# Side-chain choices in a minibinder against YigI

The binder covered a patch of β-sheet and an adjoining basic loop on YigI, a medium/long-chain acyl-CoA thioesterase from Bordetella. All structures and changes in binding described here were predicted, not measured.

Target sequence: MSRFEDNPFLHSLGATIESWGDGRVVIRMALQPSHLNRQGALQGGVVSALLDAACGYAGINPDHAERSNSVTISLAINFIGSVKSGYVLATGTVTGSGRKIYFSQATVTDPDGRVLASAQGSFKYGSPRVNTETPSD

Starting binder sequence: SNEEDEADKADIAQLIGHAREAVRKIHASDGAERALYVQTLAVFVSQLTMLAAELGDEESLGDLRQVVADAQQ

A model of the two together, with the target as the first chain:
Amino acid sequence: MSRFEDNPFLHSLGATIESWGDGRVVIRMALQPSHLNRQGALQGGVVSALLDAACGYAGINPDHAERSNSVTISLAINFIGSVKSGYVLATGTVTGSGRKIYFSQATVTDPDGRVLASAQGSFKYGSPRVNTETPSD
Amino acid sequence: SNEEDEADKADIAQLIGHAREAVRKIHASDGAERALYVQTLAVFVSQLTMLAAELGDEESLGDLRQVVADAQQ
Repeated sequence: MSRFEDNPFLHSLGATIESWGDGRVVIRMALQPSHLNRQGALQGGVVSALLDAACGYAGINPDHAERSNSVTISLAINFIGSVKSGYVLATGTVTGSGRKIYFSQATVTDPDGRVLASAQGSFKYGSPRVNTETPSD
Repeated sequence: SNEEDEADKADIAQLIGHAREAVRKIHASDGAERALYVQTLAVFVSQLTMLAAELGDEESLGDLRQVVADAQQ
């Protein structure tokens, strides 16, 4: 599993990449007290961050010169269930891709595969400039 | 440039194919599953309509109107 070393926010949540490639990503996050709302359930804002990450990372490849980064254009979320302990998986899949934009869907599930939330989103690939988005140093 | 515009129109046309697939999934599903595909379609149509309009791509705009009409049947 890979850590989000180049994404301080996701790293701070304790999120890791379980698998990544071919238009799909699985992100894992063990629940921590800082993730929970006042009722002890995983906070909707954290779920939203995982859905955004799963949708976004599904369509990028860090080794690709032009598709190594993206920004969110839109994200629509349904909150379906709740969870209080253990871990969650955020699974993202590209649903359509062009040269400049791509579309993804994602779910957040508990360890038994029960869907807690879902999202659909659109994303724009980053500029192909010689900057921090390229793998060249 | 005109070459970039034609490539963008080709991308839009290809992505409309994915929107049509979402319509098929809407018609083949119900309940919560159908609601997910309706959201998928809405995201595709909203974004692709904006891009097609910026390019003056009347063919794609017409196709997108038909996709929405098909989803409502």

The 73-residue binder presented two helices to this surface. Helix 1 ran along target residues T95 to I101, including the loop's R99 and K100, while helix 2 crossed the strands carrying N78, F103 and Q120. Each variant was made from, and compared with, the best design so far, called the parent.

## 1. L36→N

Binder L36, in helix 2, only grazed target N78, S118 and Q120. The binder bearing L36→N was predicted to engage the target far more tightly than the parent, and replaced it. N36 itself only brushed S118 and Q120, but binder E4 gained a salt bridge to target K100 and binder Q47 a hydrogen bond to target S122, while binder D11 lost its salt bridge to target R99. A small amide probably suited these polar surroundings better than leucine.

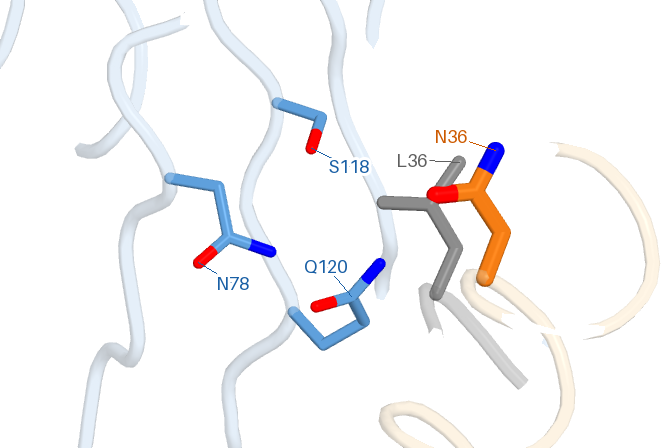
L36→N beside target N78, S118 and Q120, with the old side chain gray, the new one orange and target residues blue. These views use one predicted model apiece and draw its polar contacts as dashes; the text goes by what most predictions agree on, which may be fewer bonds.

## 2. T40→M

One helical turn along, binder T40 scarcely reached target Q120. When it came to T40→M, predicted binding improved greatly, and the mutation was carried forward. M40 packed against Q120, binder N36 gained a hydrogen bond to the same residue, and binder Q39 settled against target A76. The longer, flexible side chain probably filled space that threonine had left empty.

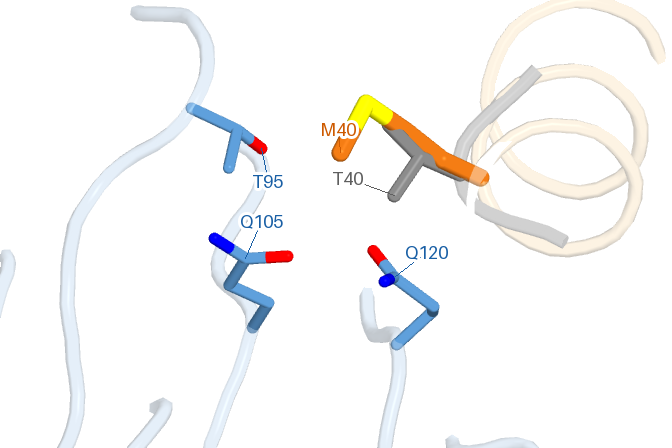
T40→M with target T95, Q105 and Q120.

## 3. D11→E

Binder D11, in helix 1, lay against target G98 and R99 and hydrogen-bonded to the R99 backbone. With D11→E in place, modelled binding was worse than the parent's. Glutamate kept those contacts, added a salt bridge to R99 and reached the K100 backbone, but binder L15 lost contact with target G96. The extra length may have nudged the helix out of position, outweighing the new bonds.

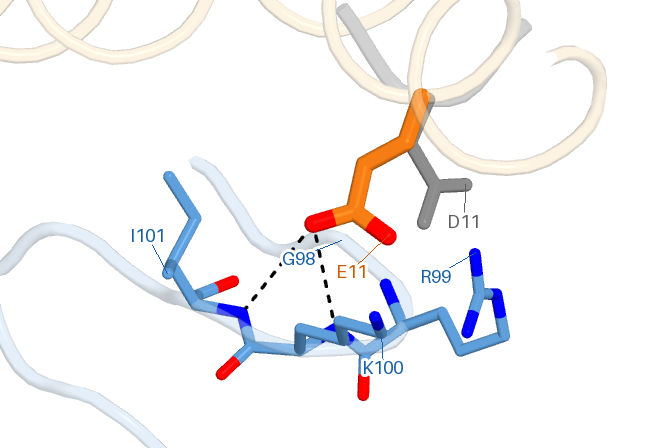
D11→E with target G98, R99, K100 and I101.

## 4. A7→L

Binder A7, in helix 1, rested against target R99. Predicted binding after A7→L was far weaker than the parent's. The variant could not be placed reliably on the target, so its contacts were unknown. Leucine may have been too bulky for a spot that accommodated alanine's methyl group.

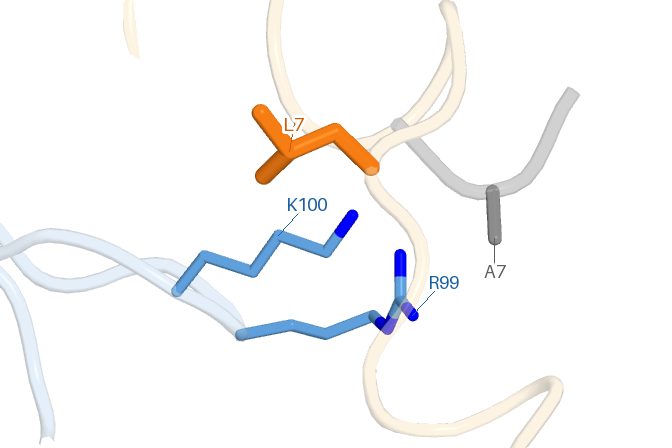
A7→L laid onto the parent's pose, near target R99 and K100.

## 5. E4→L and Q14→N

In binder helix 1, E4 formed a salt bridge with target K100, and Q14 hydrogen-bonded to the backbone of target S97. The prediction for E4→L with Q14→N placed the pair below the parent. L4 merely brushed target R99, and the shorter N14 hardly reached S97. Losing either polar interaction could have explained the decline.

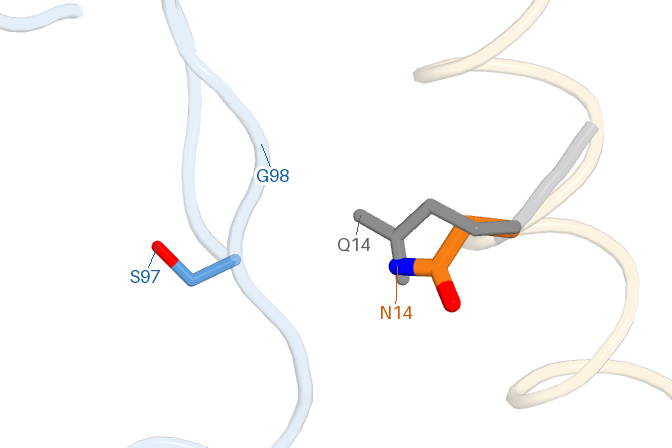
Q14→N with target S97 and G98.

## 6. L15→E

Binder L15, in helix 1, nestled among target G96, S97, I101 and F103. Taken alone, L15→E was expected to leave the binder far less tightly bound than the parent. No dependable arrangement of the complex emerged. Burying a carboxylate against isoleucine and phenylalanine would probably strip it of water without supplying a compensating charge.

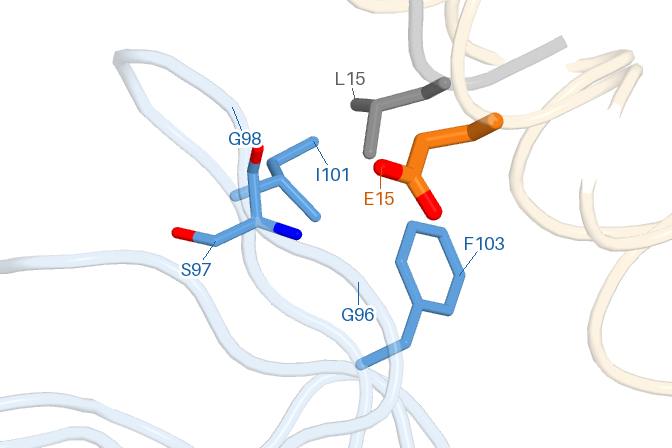
L15→E with target G96, S97, I101 and F103.

## 7. Q39→W

Binder Q39, in helix 2, contacted target A76 and Q120. The binder bearing Q39→W was computed to engage the target far less tightly than the parent. Tryptophan spread over target A76 to N78 and S118 to Q120, and some contacts formed elsewhere. However, binder L15 lost target G96, binder V43 lost target G121, and binder H18 lost its hydrogen bond to the target's T95 backbone. The large ring probably won its contacts by displacing both helices.

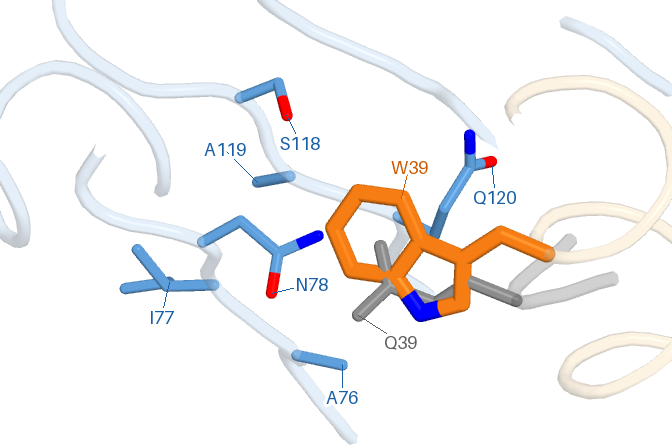
Q39→W with target A76 to N78 and S118 to Q120.

## 8. V43→Q

Binder V43, in helix 2, sat against target F103, Q120 and G121. In the case of V43→Q, predicted binding stayed about where it was, and the parent was retained. Glutamine kept that packing and added hydrogen bonds to target S74, S122 and the Q120 backbone. Nearby packing shifted, with binder L15 leaving target I101 and binder Q39 leaving target A76. Such losses, and the cost of burying an amide, may have cancelled the gains.

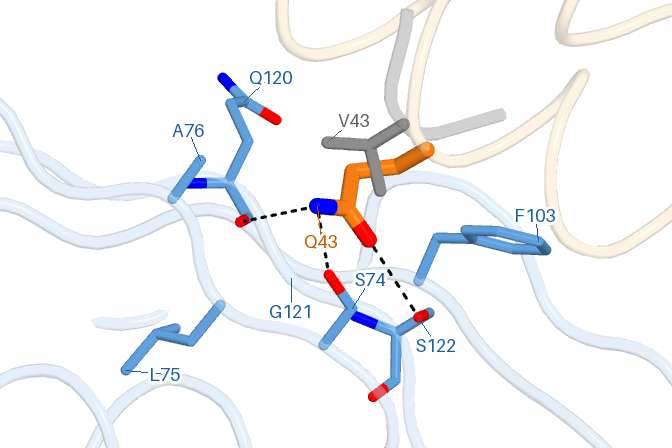
V43→Q with target S74, F103, Q120, G121 and S122.

## 9. Q39→K and F44→T

In binder helix 2, Q39 touched target A76 and Q120, while F44 lay on target T95 and F103. With Q39→K and F44→T in place, the target was predicted to be engaged far worse than by the parent. The modelled complex was too uncertain to reveal contacts. Lost hydrophobic bulk at position 44, the new charge at 39, or both could have been responsible.

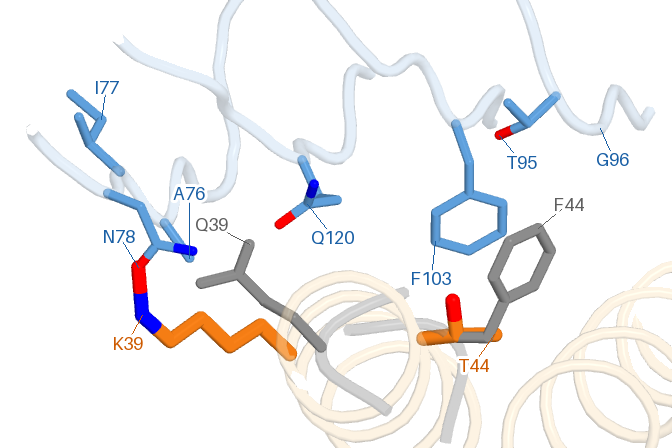
Q39→K and F44→T with target A76, N78, T95, F103 and Q120.

## 10. M40→N

Binder M40 packed against target Q120. Computed binding after M40→N was far weaker than the parent's. Asparagine exchanged that packing for a hydrogen bond to Q120. Together with the earlier threonine, this suggested that the position needed nonpolar reach, which a short polar side chain could not supply.

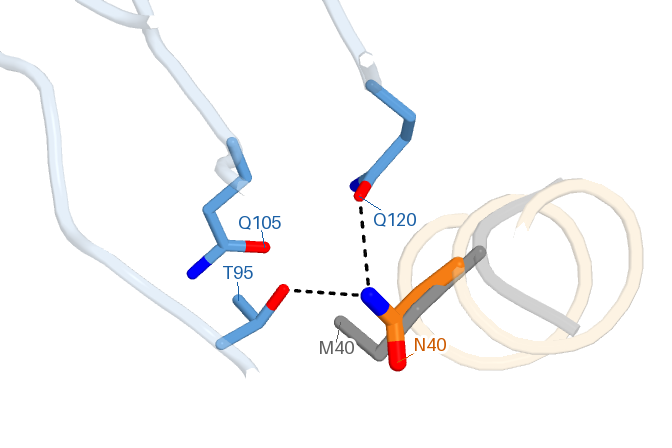
M40→N with target T95, Q105 and Q120.

## 11. A7→Q and Q47→W

Binder A7 touched target R99, while binder Q47, in helix 2, contacted target I73 and F103 and hydrogen-bonded to S122. Modelling of A7→Q with Q47→W placed the variant far below the parent. No trustworthy binding geometry was found. Both mutations added bulk at close contacts, so crowding was plausible, but neither could be blamed individually.

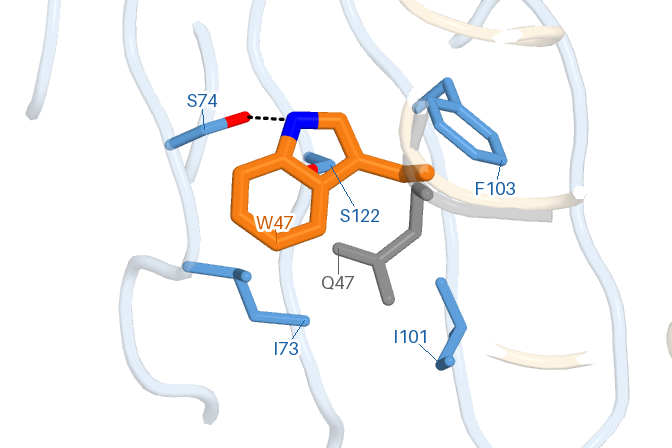
Q47→W with target I73, S74, I101, F103 and S122.

## 12. L15→Y

The parent's L15 occupied the patch formed by target G96, S97, I101 and F103. On its own, L15→Y gave a variant expected to bind far less tightly than the parent. Tyrosine touched S97, G98 and I101 and hydrogen-bonded to the I101 backbone, but left G96 and F103. Binder D11 and H18 also lost their hydrogen bonds to the target backbone, suggesting that the larger ring unseated helix 1.

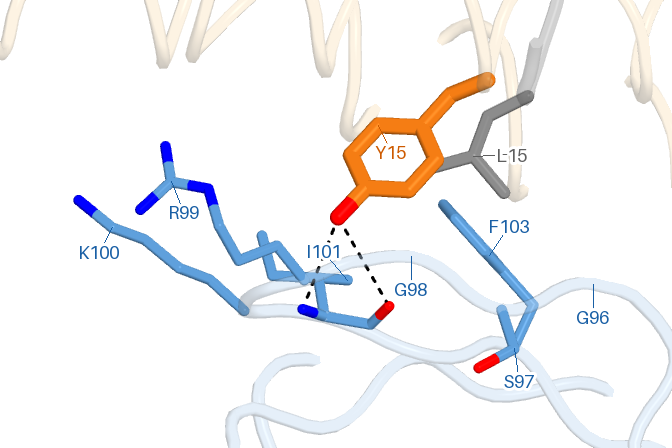
L15→Y with target G96 to I101 and F103.

## 13. D11→Q

The parent's D11 met the target loop at G98 and R99, hydrogen-bonding to the latter's backbone. The binder bearing D11→Q was predicted to hold the target far less tightly than the parent. Glutamine only skimmed both residues, and the hydrogen bond disappeared. Glutamate, of similar length, had cost less, so the negative charge probably mattered beside this basic loop.

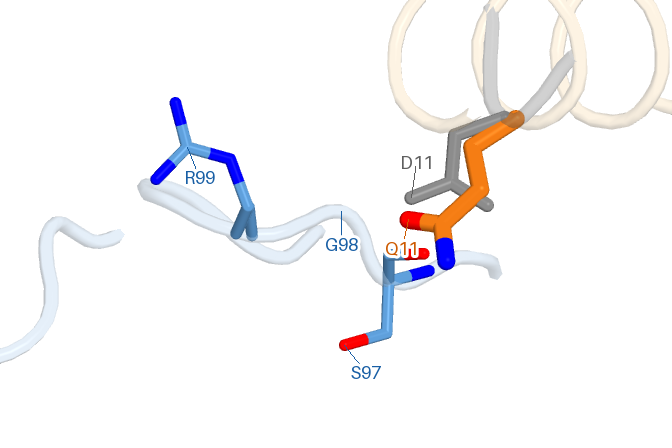
D11→Q near target S97, G98 and R99, with the parent laid onto the variant's pose.

## 14. D11→T

Binder D11 again began against target G98 and R99, with its backbone hydrogen bond intact. As for D11→T, predicted binding became far worse than the parent's. The binder's placement was too uncertain to interpret. Neutral, β-branched threonine presumably offered neither the charge nor the shape of aspartate.

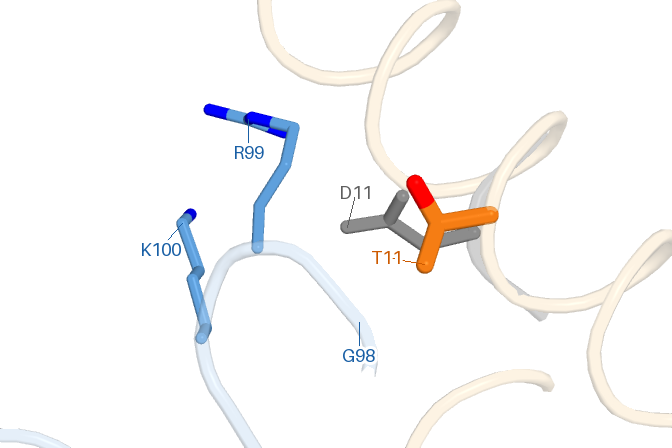
D11→T laid onto the parent's pose, near target G98, R99 and K100.

## 15. E4→Y

Binder E4, near the start of helix 1, paired with the positive charge of target K100. With E4→Y in place, modelled engagement of the target was worse than the parent's. Tyrosine found no consistent contact. The lost salt bridge was the likely cause, in keeping with the earlier variant that included E4→L.

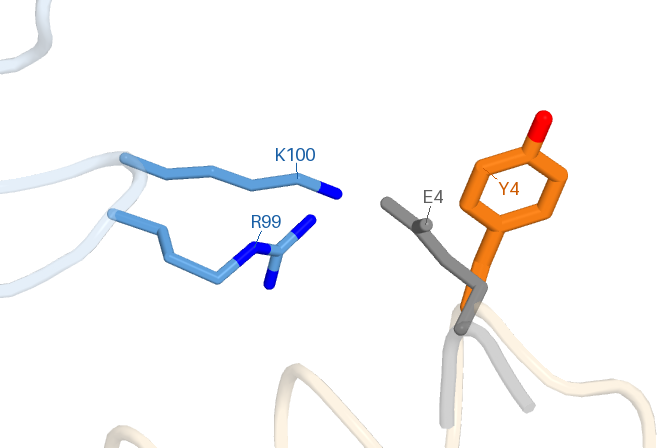
E4→Y with target R99 and K100.

## 16. H18→F and F44→M

Binder H18, in helix 1, touched target G96 and hydrogen-bonded to the T95 backbone, while binder F44 lay on target T95 and F103. Predicted binding after H18→F and F44→M was stronger, and this variant became the parent. F18 kept the G96 contact without the hydrogen bond, and M44 retained T95 and F103. Binder N36 gained a hydrogen bond to target Q105, binder L15 moved from target G96 to G98, and both L15 and V43 lost contact with F103. Nonpolar repacking may have helped, but the contacts did not clearly explain the gain, and neither mutation was tested alone.

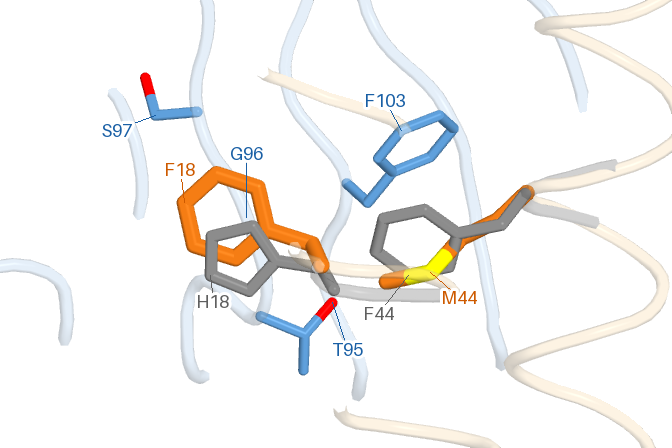
H18→F and F44→M with target T95, G96, S97 and F103.

## What the target favored

The best design combined L36→N, T40→M, H18→F and F44→M. It was predicted to bind far better than the starting binder, and its interface was modelled with confidence.

Final binder sequence: SNEEDEADKADIAQLIGFAREAVRKIHASDGAERANYVQMLAVMVSQLTMLAAELGDEESLGDLRQVVADAQQ

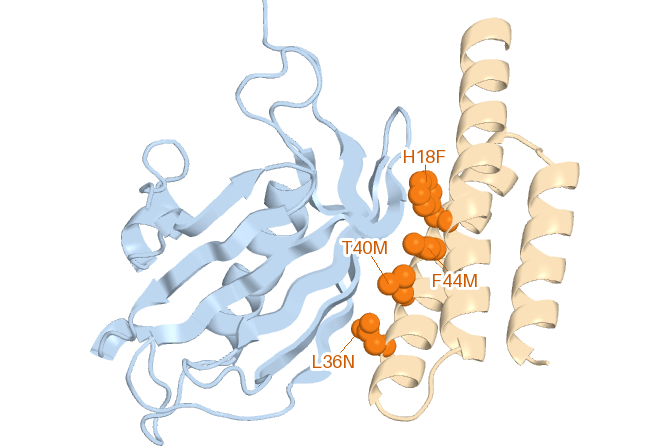
The whole final complex, with the target pale blue, the binder pale orange and side chains that differ from the start shown as orange spheres.

Along helix 1, the predictions favored acidic residues facing target R99 and K100: glutamate at position 4 and, especially, a short aspartate at 11 that bonded to the loop backbone. Binder D8 also formed salt bridges there, though it was never varied. Position 7 did best as a small alanine, and position 15 as leucine beside target I101, where charge or a large ring fared badly. Binder Q14 reached the target's S97 backbone, but its contribution was not isolated.

Along helix 2, they favored a small amide at 36 near target Q105 and Q120, a long nonpolar side chain at 40, and glutamine over tryptophan at 39. Position 43 accepted valine or glutamine. Support for keeping binder Q47, and for combining F18 with M44, came only from paired mutations. Overall, the predictions argued against neutralizing the acids beside the loop, shortening position 40, or adding bulk at 7, 15 and 39, even where the new side chain made additional contacts of its own.